Refining a minibinder against the Vibrio chaperone TorD

The surface that this binder covered on the Vibrio chaperone protein TorD had two parts. One was a helical stretch presenting leucines, an alanine and a cysteine beside an aspartate. The other was a set of loops that mixed charged and polar side chains with a few hydrophobic ones. The starting design, a helical minibinder of 93 residues, met this surface with its first two helices.

Target sequence: MQELKAFNEKRSEIYWWFSSLFAKELTVADLEQYQSPEIRSFLSGLGENPSLKPAIDRVVDALNRQIDREDGQLELSADFCDLFLKSDKESALPYASMYIGTTGLLHDKPANEMDALLEKHSVAVEKGLNEPADHIAIELDLLGNLIIRSNELEQEPHFEAALAEQEAFIRQHILSWGPKFSAKCQTLDKFGFYSAVVSLLVAFLELDCQYLKGE

Starting binder sequence: NKSILYGALRVKKLLELRQRRGGGNGDDDENIKKIIEEEKEEYDKVKDEYDVDEEEVEEIIEELEELAKDVDDDEDLKESLKELIEILKELLN

Computed backbone of the complex, before any changes:
Amino acid sequence: MQELKAFNEKRSEIYWWFSSLFAKELTVADLEQYQSPEIRSFLSGLGENPSLKPAIDRVVDALNRQIDREDGQLELSADFCDLFLKSDKESALPYASMYIGTTGLLHDKPANEMDALLEKHSVAVEKGLNEPADHIAIELDLLGNLIIRSNELEQEPHFEAALAEQEAFIRQHILSWGPKFSAKCQTLDKFGFYSAVVSLLVAFLELDCQYLKGE
Amino acid sequence: NKSILYGALRVKKLLELRQRRGGGNGDDDENIKKIIEEEKEEYDKVKDEYDVDEEEVEEIIEELEELAKDVDDDEDLKESLKELIEILKELLN
Repeated sequence: MQELKAFNEKRSEIYWWFSSLFAKELTVADLEQYQSPEIRSFLSGLGENPSLKPAIDRVVDALNRQIDREDGQLELSADFCDLFLKSDKESALPYASMYIGTTGLLHDKPANEMDALLEKHSVAVEKGLNEPADHIAIELDLLGNLIIRSNELEQEPHFEAALAEQEAFIRQHILSWGPKFSAKCQTLDKFGFYSAVVSLLVAFLELDCQYLKGE
Repeated sequence: NKSILYGALRVKKLLELRQRRGGGNGDDDENIKKIIEEEKEEYDKVKDEYDVDEEEVEEIIEELEELAKDVDDDEDLKESLKELIEILKELLN
């Protein structure tokens, strides 16, 4: 139980880290941290897993190439905007509705389902993040909350039910569209930092679902 | 339904990037115009069903009006932005 709770703390931190990368552009201060030994060691640790290593290598390669950019923060902010904020034709819009919805518009059924889940679990969206509830950053934030709250459960059947809920949430609400989102990012992201992050996210979610299923 | 407000926020962020770069280019400006057209279509479909936070709408109108001052180099974009601002003002009725 103690080891399971410690692992859940690490899982929630990783999902919240992913959430932060999709929630907003990186500042100059953020970019300095990504060149720090601490963050580079964290990425290296994730890359020890063979399932994650190809995506980690691409993230690290992009971070190394980022050093050589003349207006690095501006250029990476432009990559974010180009990849995530333009029209559906020009961008990989980071909302489930755009991949598994039926209208071709934001606020389709996946967004309504996420609104209901946020309400059910009493999770508030950060005020500065004015996005539909099926935005990838919001889905990952909710997942992190589900994970850390499961550590408050003392009885084994309740804890096991919470883990099953996490797997179901990942499969139904994130992996249902995550691979399509990743494929579109790979075709559109010329620099390759954000597409590498999305590839890493999908690989991590798949690995996590194997863990949650008991495989 | 918060759909039109999120589109306006995307336009705001793209205009902020445009300003930081010292002006626009043809491809990026066309994308902003496309987003505005999508928001106009969304508004026309659901305009009687909006429940909006008036303070949020007022804030984004002010921000878009300020950003619009720097769009003199593309008259079509400037006109599209005025149309978006007018739609947002109608939400305050």

All structures and binding outcomes described here were computed, and none was measured. Each variant was made from the best design so far, called the reference.

Variant 1. D28E lengthened the binder's Asp28 in helix 2, which formed a salt bridge with target Lys86 while lying near the like charge of target Asp82. Predicted binding deteriorated versus the reference. No reliable pose emerged, but the extra methylene may have placed the carboxylate less favorably between those two charges. Asp28 stayed.

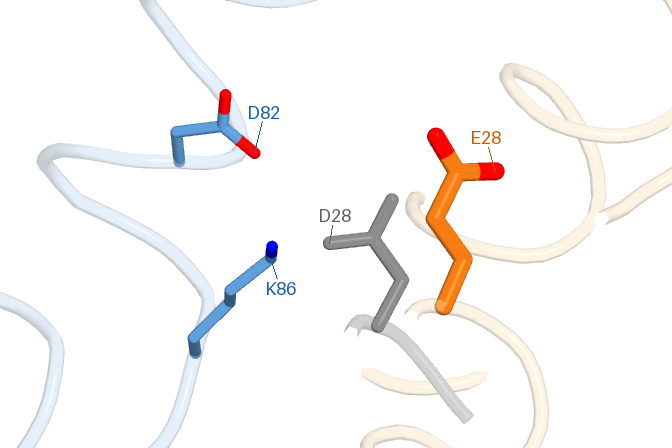
D28E beside target Asp82 and Lys86, with the old side chain in gray, the new one in orange and target residues in blue. Each close-up shows one of several predicted models, with close polar atoms joined by dashes; the description keeps to bonds found in a majority of the models.

Variant 2. R21F put an aromatic ring in place of the binder's Arg21, which rested against target Leu74 from helix 1. In this binder, the change was predicted to reduce binding. The variant could not be placed with confidence, so contacts offered no explanation. Arg21 was kept.

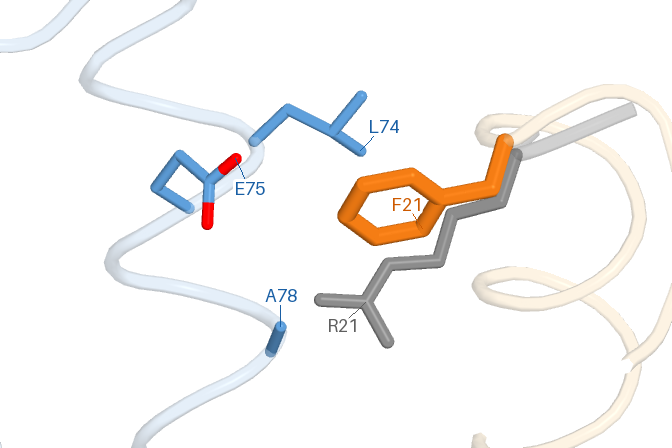
R21F with target Leu74, Glu75 and Ala78.

Variant 3. R20M replaced the binder's Arg20 in helix 1, which made three kinds of contact with the target: a salt bridge to Glu25, a hydrogen bond to Gln73 and packing against Leu74. Modeling suggested that the binder lost affinity. The pose was uncertain, although methionine's inability to supply arginine's polar interactions was a plausible cause. The change was dropped.

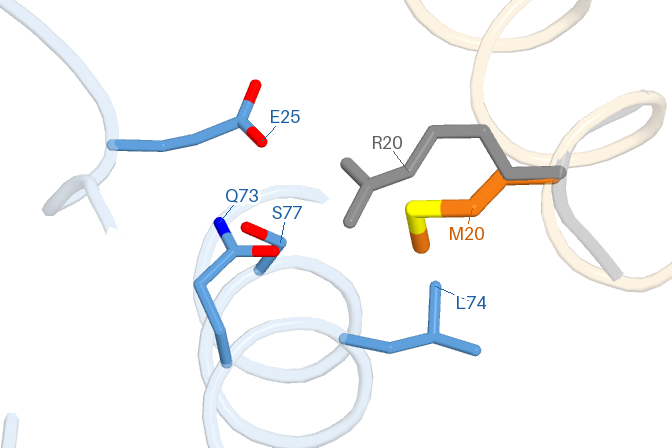
R20M laid onto the earlier design's pose, with target Glu25, Gln73, Leu74 and Ser77.

Variant 4. R20W exchanged the same arginine, the partner of target Glu25, Gln73 and Leu74, for tryptophan. In the model, this rendered the binder less sticky toward the target. No dependable pose was found. A large ring apparently could not stand in for the charged guanidinium group, and Arg20 remained.

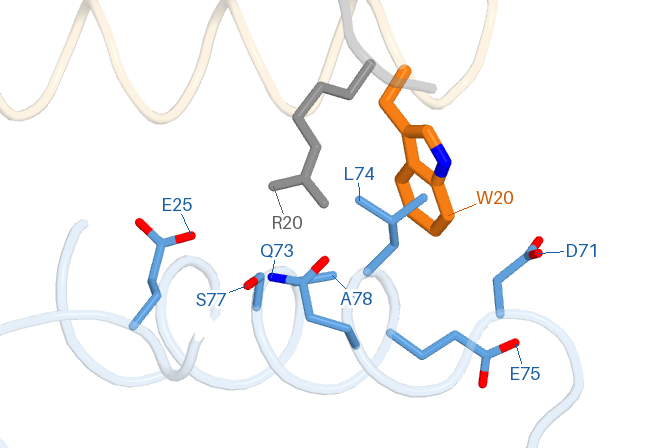
R20W with target Glu25, Asp71, Gln73, Leu74, Glu75, Ser77 and Ala78.

Variant 5. Y6G and K13G removed two side chains from binder helix 1, where Tyr6 lay against target Glu131 and Pro132, and Lys13 against target Leu85. Carrying both, the binder was severely impaired in predicted binding relative to the reference. Its position on the target was unresolved. Glycine offers little packing and tends to loosen helices, so both effects may have contributed, and neither change could be blamed alone. Both were discarded.

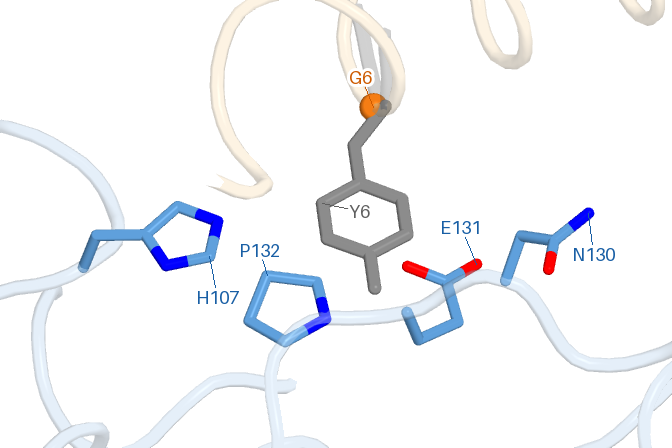
Y6G laid onto the earlier design's pose, with target His107, Asn130, Glu131 and Pro132.

Variant 6. R10I and L17F were made together in binder helix 1. Arg10 had hydrogen-bonded to the backbone of target Leu85 and Lys86 and leaned on Leu85, while Leu17 had touched target Ala78 and Cys81. Computed binding deteriorated sharply versus the reference, and no trustworthy pose resulted. An isoleucine side chain cannot donate hydrogen bonds, but this pair alone could not show which change was responsible. The reference stood.

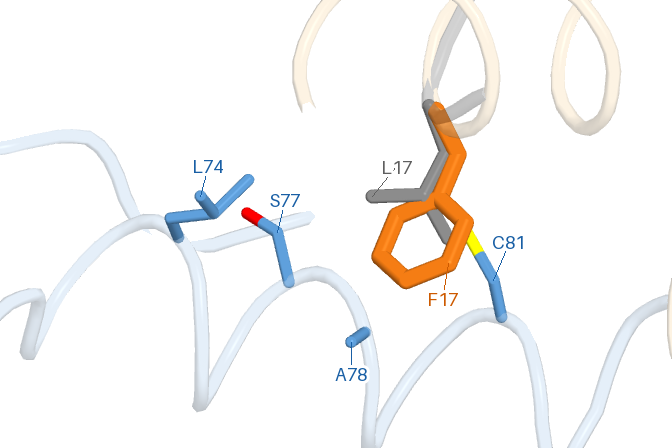
L17F from the double variant, laid onto the earlier design's pose, with target Leu74, Ser77, Ala78 and Cys81.

Variant 7. L17F was made by itself, enlarging the binder leucine that touched target Ala78 and Cys81. In this binder, it boosted predicted binding. Phe17 kept both contacts and also reached target Ser77, suggesting that these small residues left room for a broad ring. Elsewhere, binder Arg10 gained packing against target Leu93 and binder Asn31 a hydrogen bond to target Glu90, while binder Arg21 lost touch with target Leu74. Since the previous variant differed only by R10I, its loss pointed to the importance of Arg10. L17F was carried forward in the new reference.

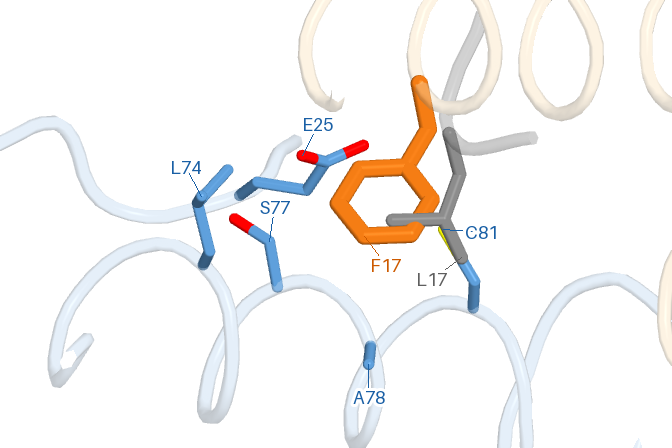
L17F with target Glu25, Leu74, Ser77, Ala78 and Cys81.

Variant 8. R20K swapped one positive side chain for another at binder Arg20, which in this reference formed a salt bridge with target Glu25. Modeling suggested that the binder lost affinity. Lys20 kept the bridge, although binder Tyr6 lost a contact with target His107. Charge alone therefore seemed insufficient, and arginine's reach or flat, hydrogen-bonding tip may have mattered. Arg20 was retained.

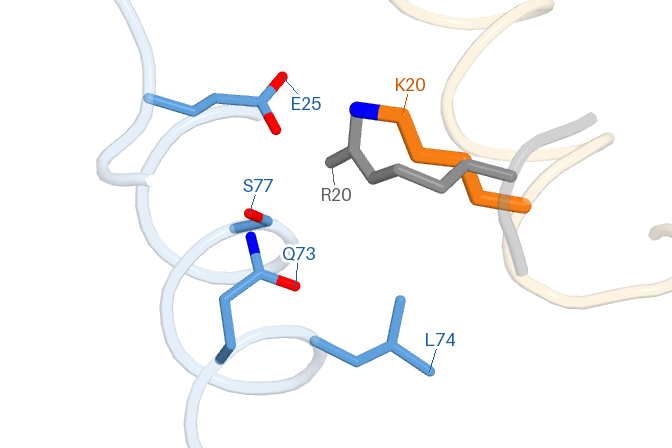
R20K with target Glu25, Gln73, Leu74 and Ser77.

Variant 9. L9I moved the branch point of the binder's Leu9, a helix 1 residue in contact with target Asn130. By prediction, this left the binder about as sticky as the reference. Ile9 touched the same asparagine, so the contact appeared to tolerate either shape. The change was not adopted.

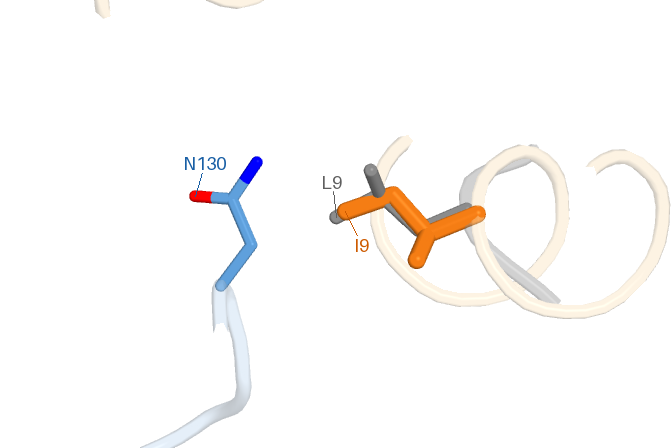
L9I beside target Asn130.

Variant 10. S3Q and I35L altered both interface helices of the binder. Ser3 in helix 1 had only grazed target Leu105, and Ile35 in helix 2 had packed against target Lys86 and Ser87. Carrying the pair, the binder was greatly improved in predicted binding. Gln3 lay against target Leu105 and Leu106 and hydrogen-bonded to the Leu106 backbone, whereas Leu35 merely brushed target Leu85 and Ser87. Binder Tyr6 also gained contact with Leu106, and binder Asn31 lost its bond to target Glu90. Glutamine's longer reach to the loop was a plausible explanation, but neither change was tested alone. Both entered the reference.

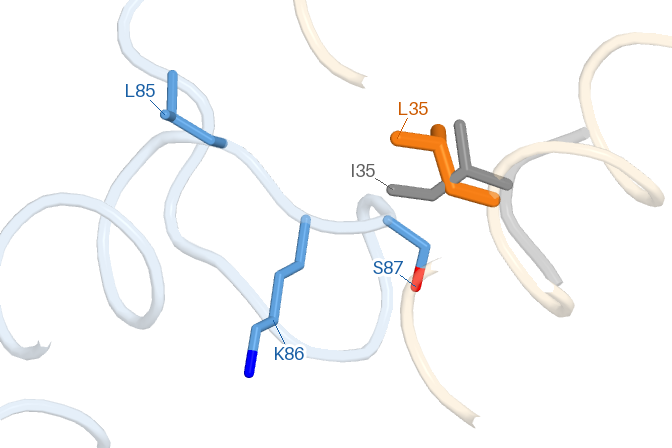
I35L with target Leu85, Lys86 and Ser87.

Variant 11. D28L removed the charge of binder Asp28, which still paired with target Lys86 close to target Asp82. Predicted binding fell below that of the reference. Leu28 made no lasting target contact, and binder Leu14 lost its packing against Lys86. Giving up the salt bridge probably cost more than any relief from repulsion returned. Asp28 stayed.

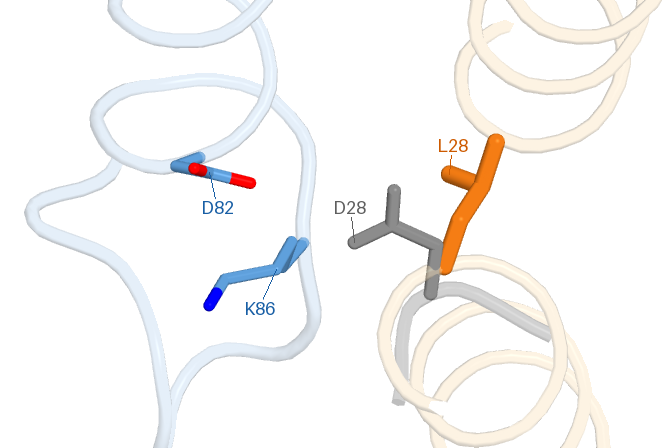
D28L with target Asp82 and Lys86.

Variant 12. N31S shortened the binder's Asn31 in helix 2, which rested on target Lys86. In this binder, the change was expected to strengthen binding. Ser31 preserved that contact and formed a hydrogen bond to target Glu90. Its small hydroxyl group likely suited the carboxylate, restoring an interaction that asparagine had lost. N31S joined the reference.

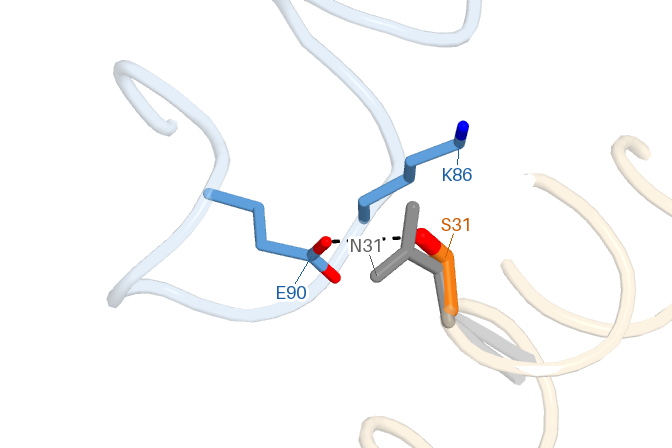
N31S with target Lys86 and Glu90.

Variant 13. I60L altered Ile60 in binder helix 3, which had no persistent contact with the target. Modeling suggested that the binder roughly retained its affinity. Leu60 made no such contact either, as might be expected of a conservative change away from the interface. It was not carried forward.

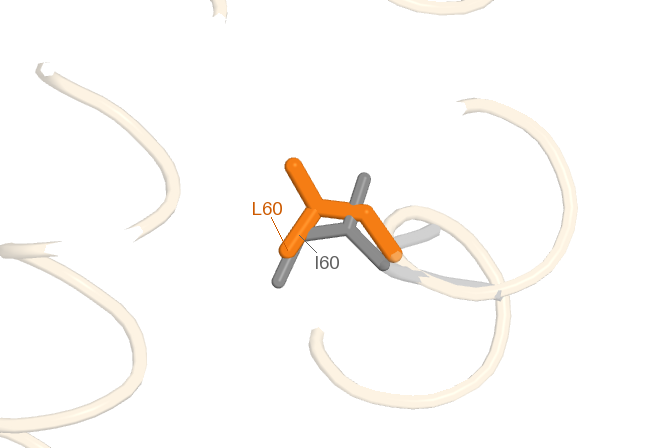
I60L in the binder, with no target residue close enough to be drawn.

Variant 14. D28R and K34T were combined in binder helix 2. Asp28 had bridged to target Lys86 beside target Asp82, and Lys34 had lightly touched target Glu90. Together they left the modeled binder about as sticky as the reference. Arg28 reversed the pairing, bridging to Asp82 while sitting near the like charge of Lys86, and Thr34 skimmed target Ser87. Binder Ser31 gained a hydrogen bond to Lys86, and binder Leu14 lost contact with that lysine. One salt bridge may simply have replaced another, though the two changes could also have offset each other. Neither was kept.

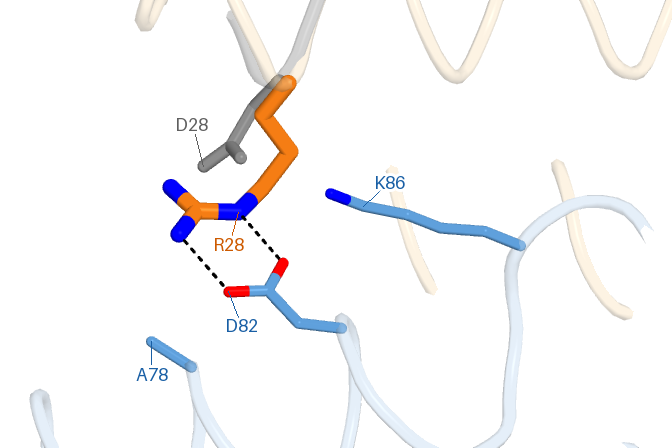
D28R with target Ala78, Asp82 and Lys86.

Variant 15. S31E placed an acid at binder Ser31, which touched target Lys86 and hydrogen-bonded to target Glu90. Carrying it, the binder was greatly impaired in predicted binding. Glu31 packed against both residues, but the hydrogen bond was gone and its negative charge lay close to that of Glu90. Trading attraction for repulsion was the likely cause, and Ser31 remained.

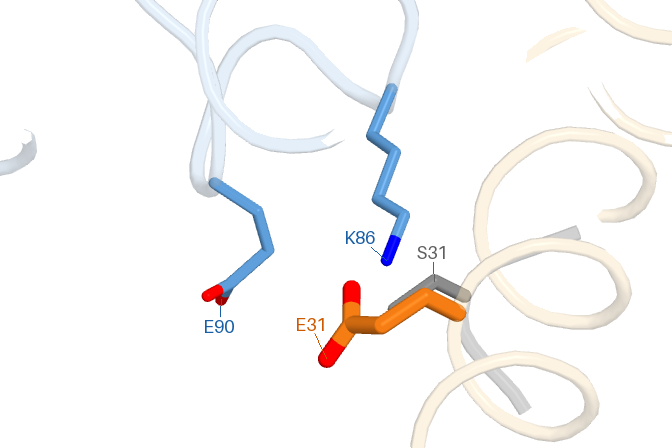
S31E with target Lys86 and Glu90.

The best design overall was variant 12, which carried S3Q, L17F, N31S and I35L. It was predicted to bind far better than the starting design, and its interface was modeled with confidence.

Final binder sequence: NKQILYGALRVKKLLEFRQRRGGGNGDDDESIKKLIEEEKEEYDKVKDEYDVDEEEVEEIIEELEELAKDVDDDEDLKESLKELIEILKELLN

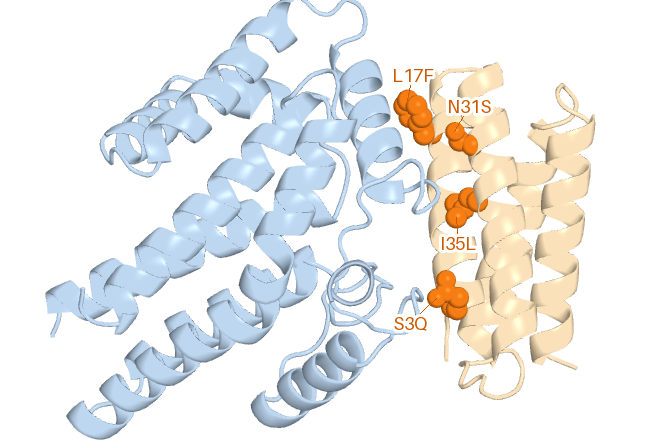
The whole final complex, with the target in pale blue, the binder in pale orange and the side chains that differ from the start as orange spheres.

Against this target, the predictions favored a binder whose first helix carried most of the interface. They preferred an aromatic ring at position 17, covering target Leu74, Ser77, Ala78 and Cys81. They also favored arginine at position 10, bonded to the backbone of target Leu85, and at position 20, paired with target Glu25. Binder Tyr6, Lys13 and Leu14 added packing around target Pro132 and Leu85, while position 9 accepted leucine or isoleucine. Glutamine at position 3, reaching the backbone of target Leu106, was favored in combination with leucine at position 35.

On helix 2, the predictions favored a small, neutral hydrogen-bond donor at position 31 facing target Glu90, and a side chain at position 28 able to form a well-placed salt bridge with target Lys86 or perhaps Asp82. They argued against glutamate at 31, glutamate or leucine at 28, phenylalanine at 21, isoleucine at 10, glycines at 6 and 13 together, and every replacement tried for Arg20, even lysine.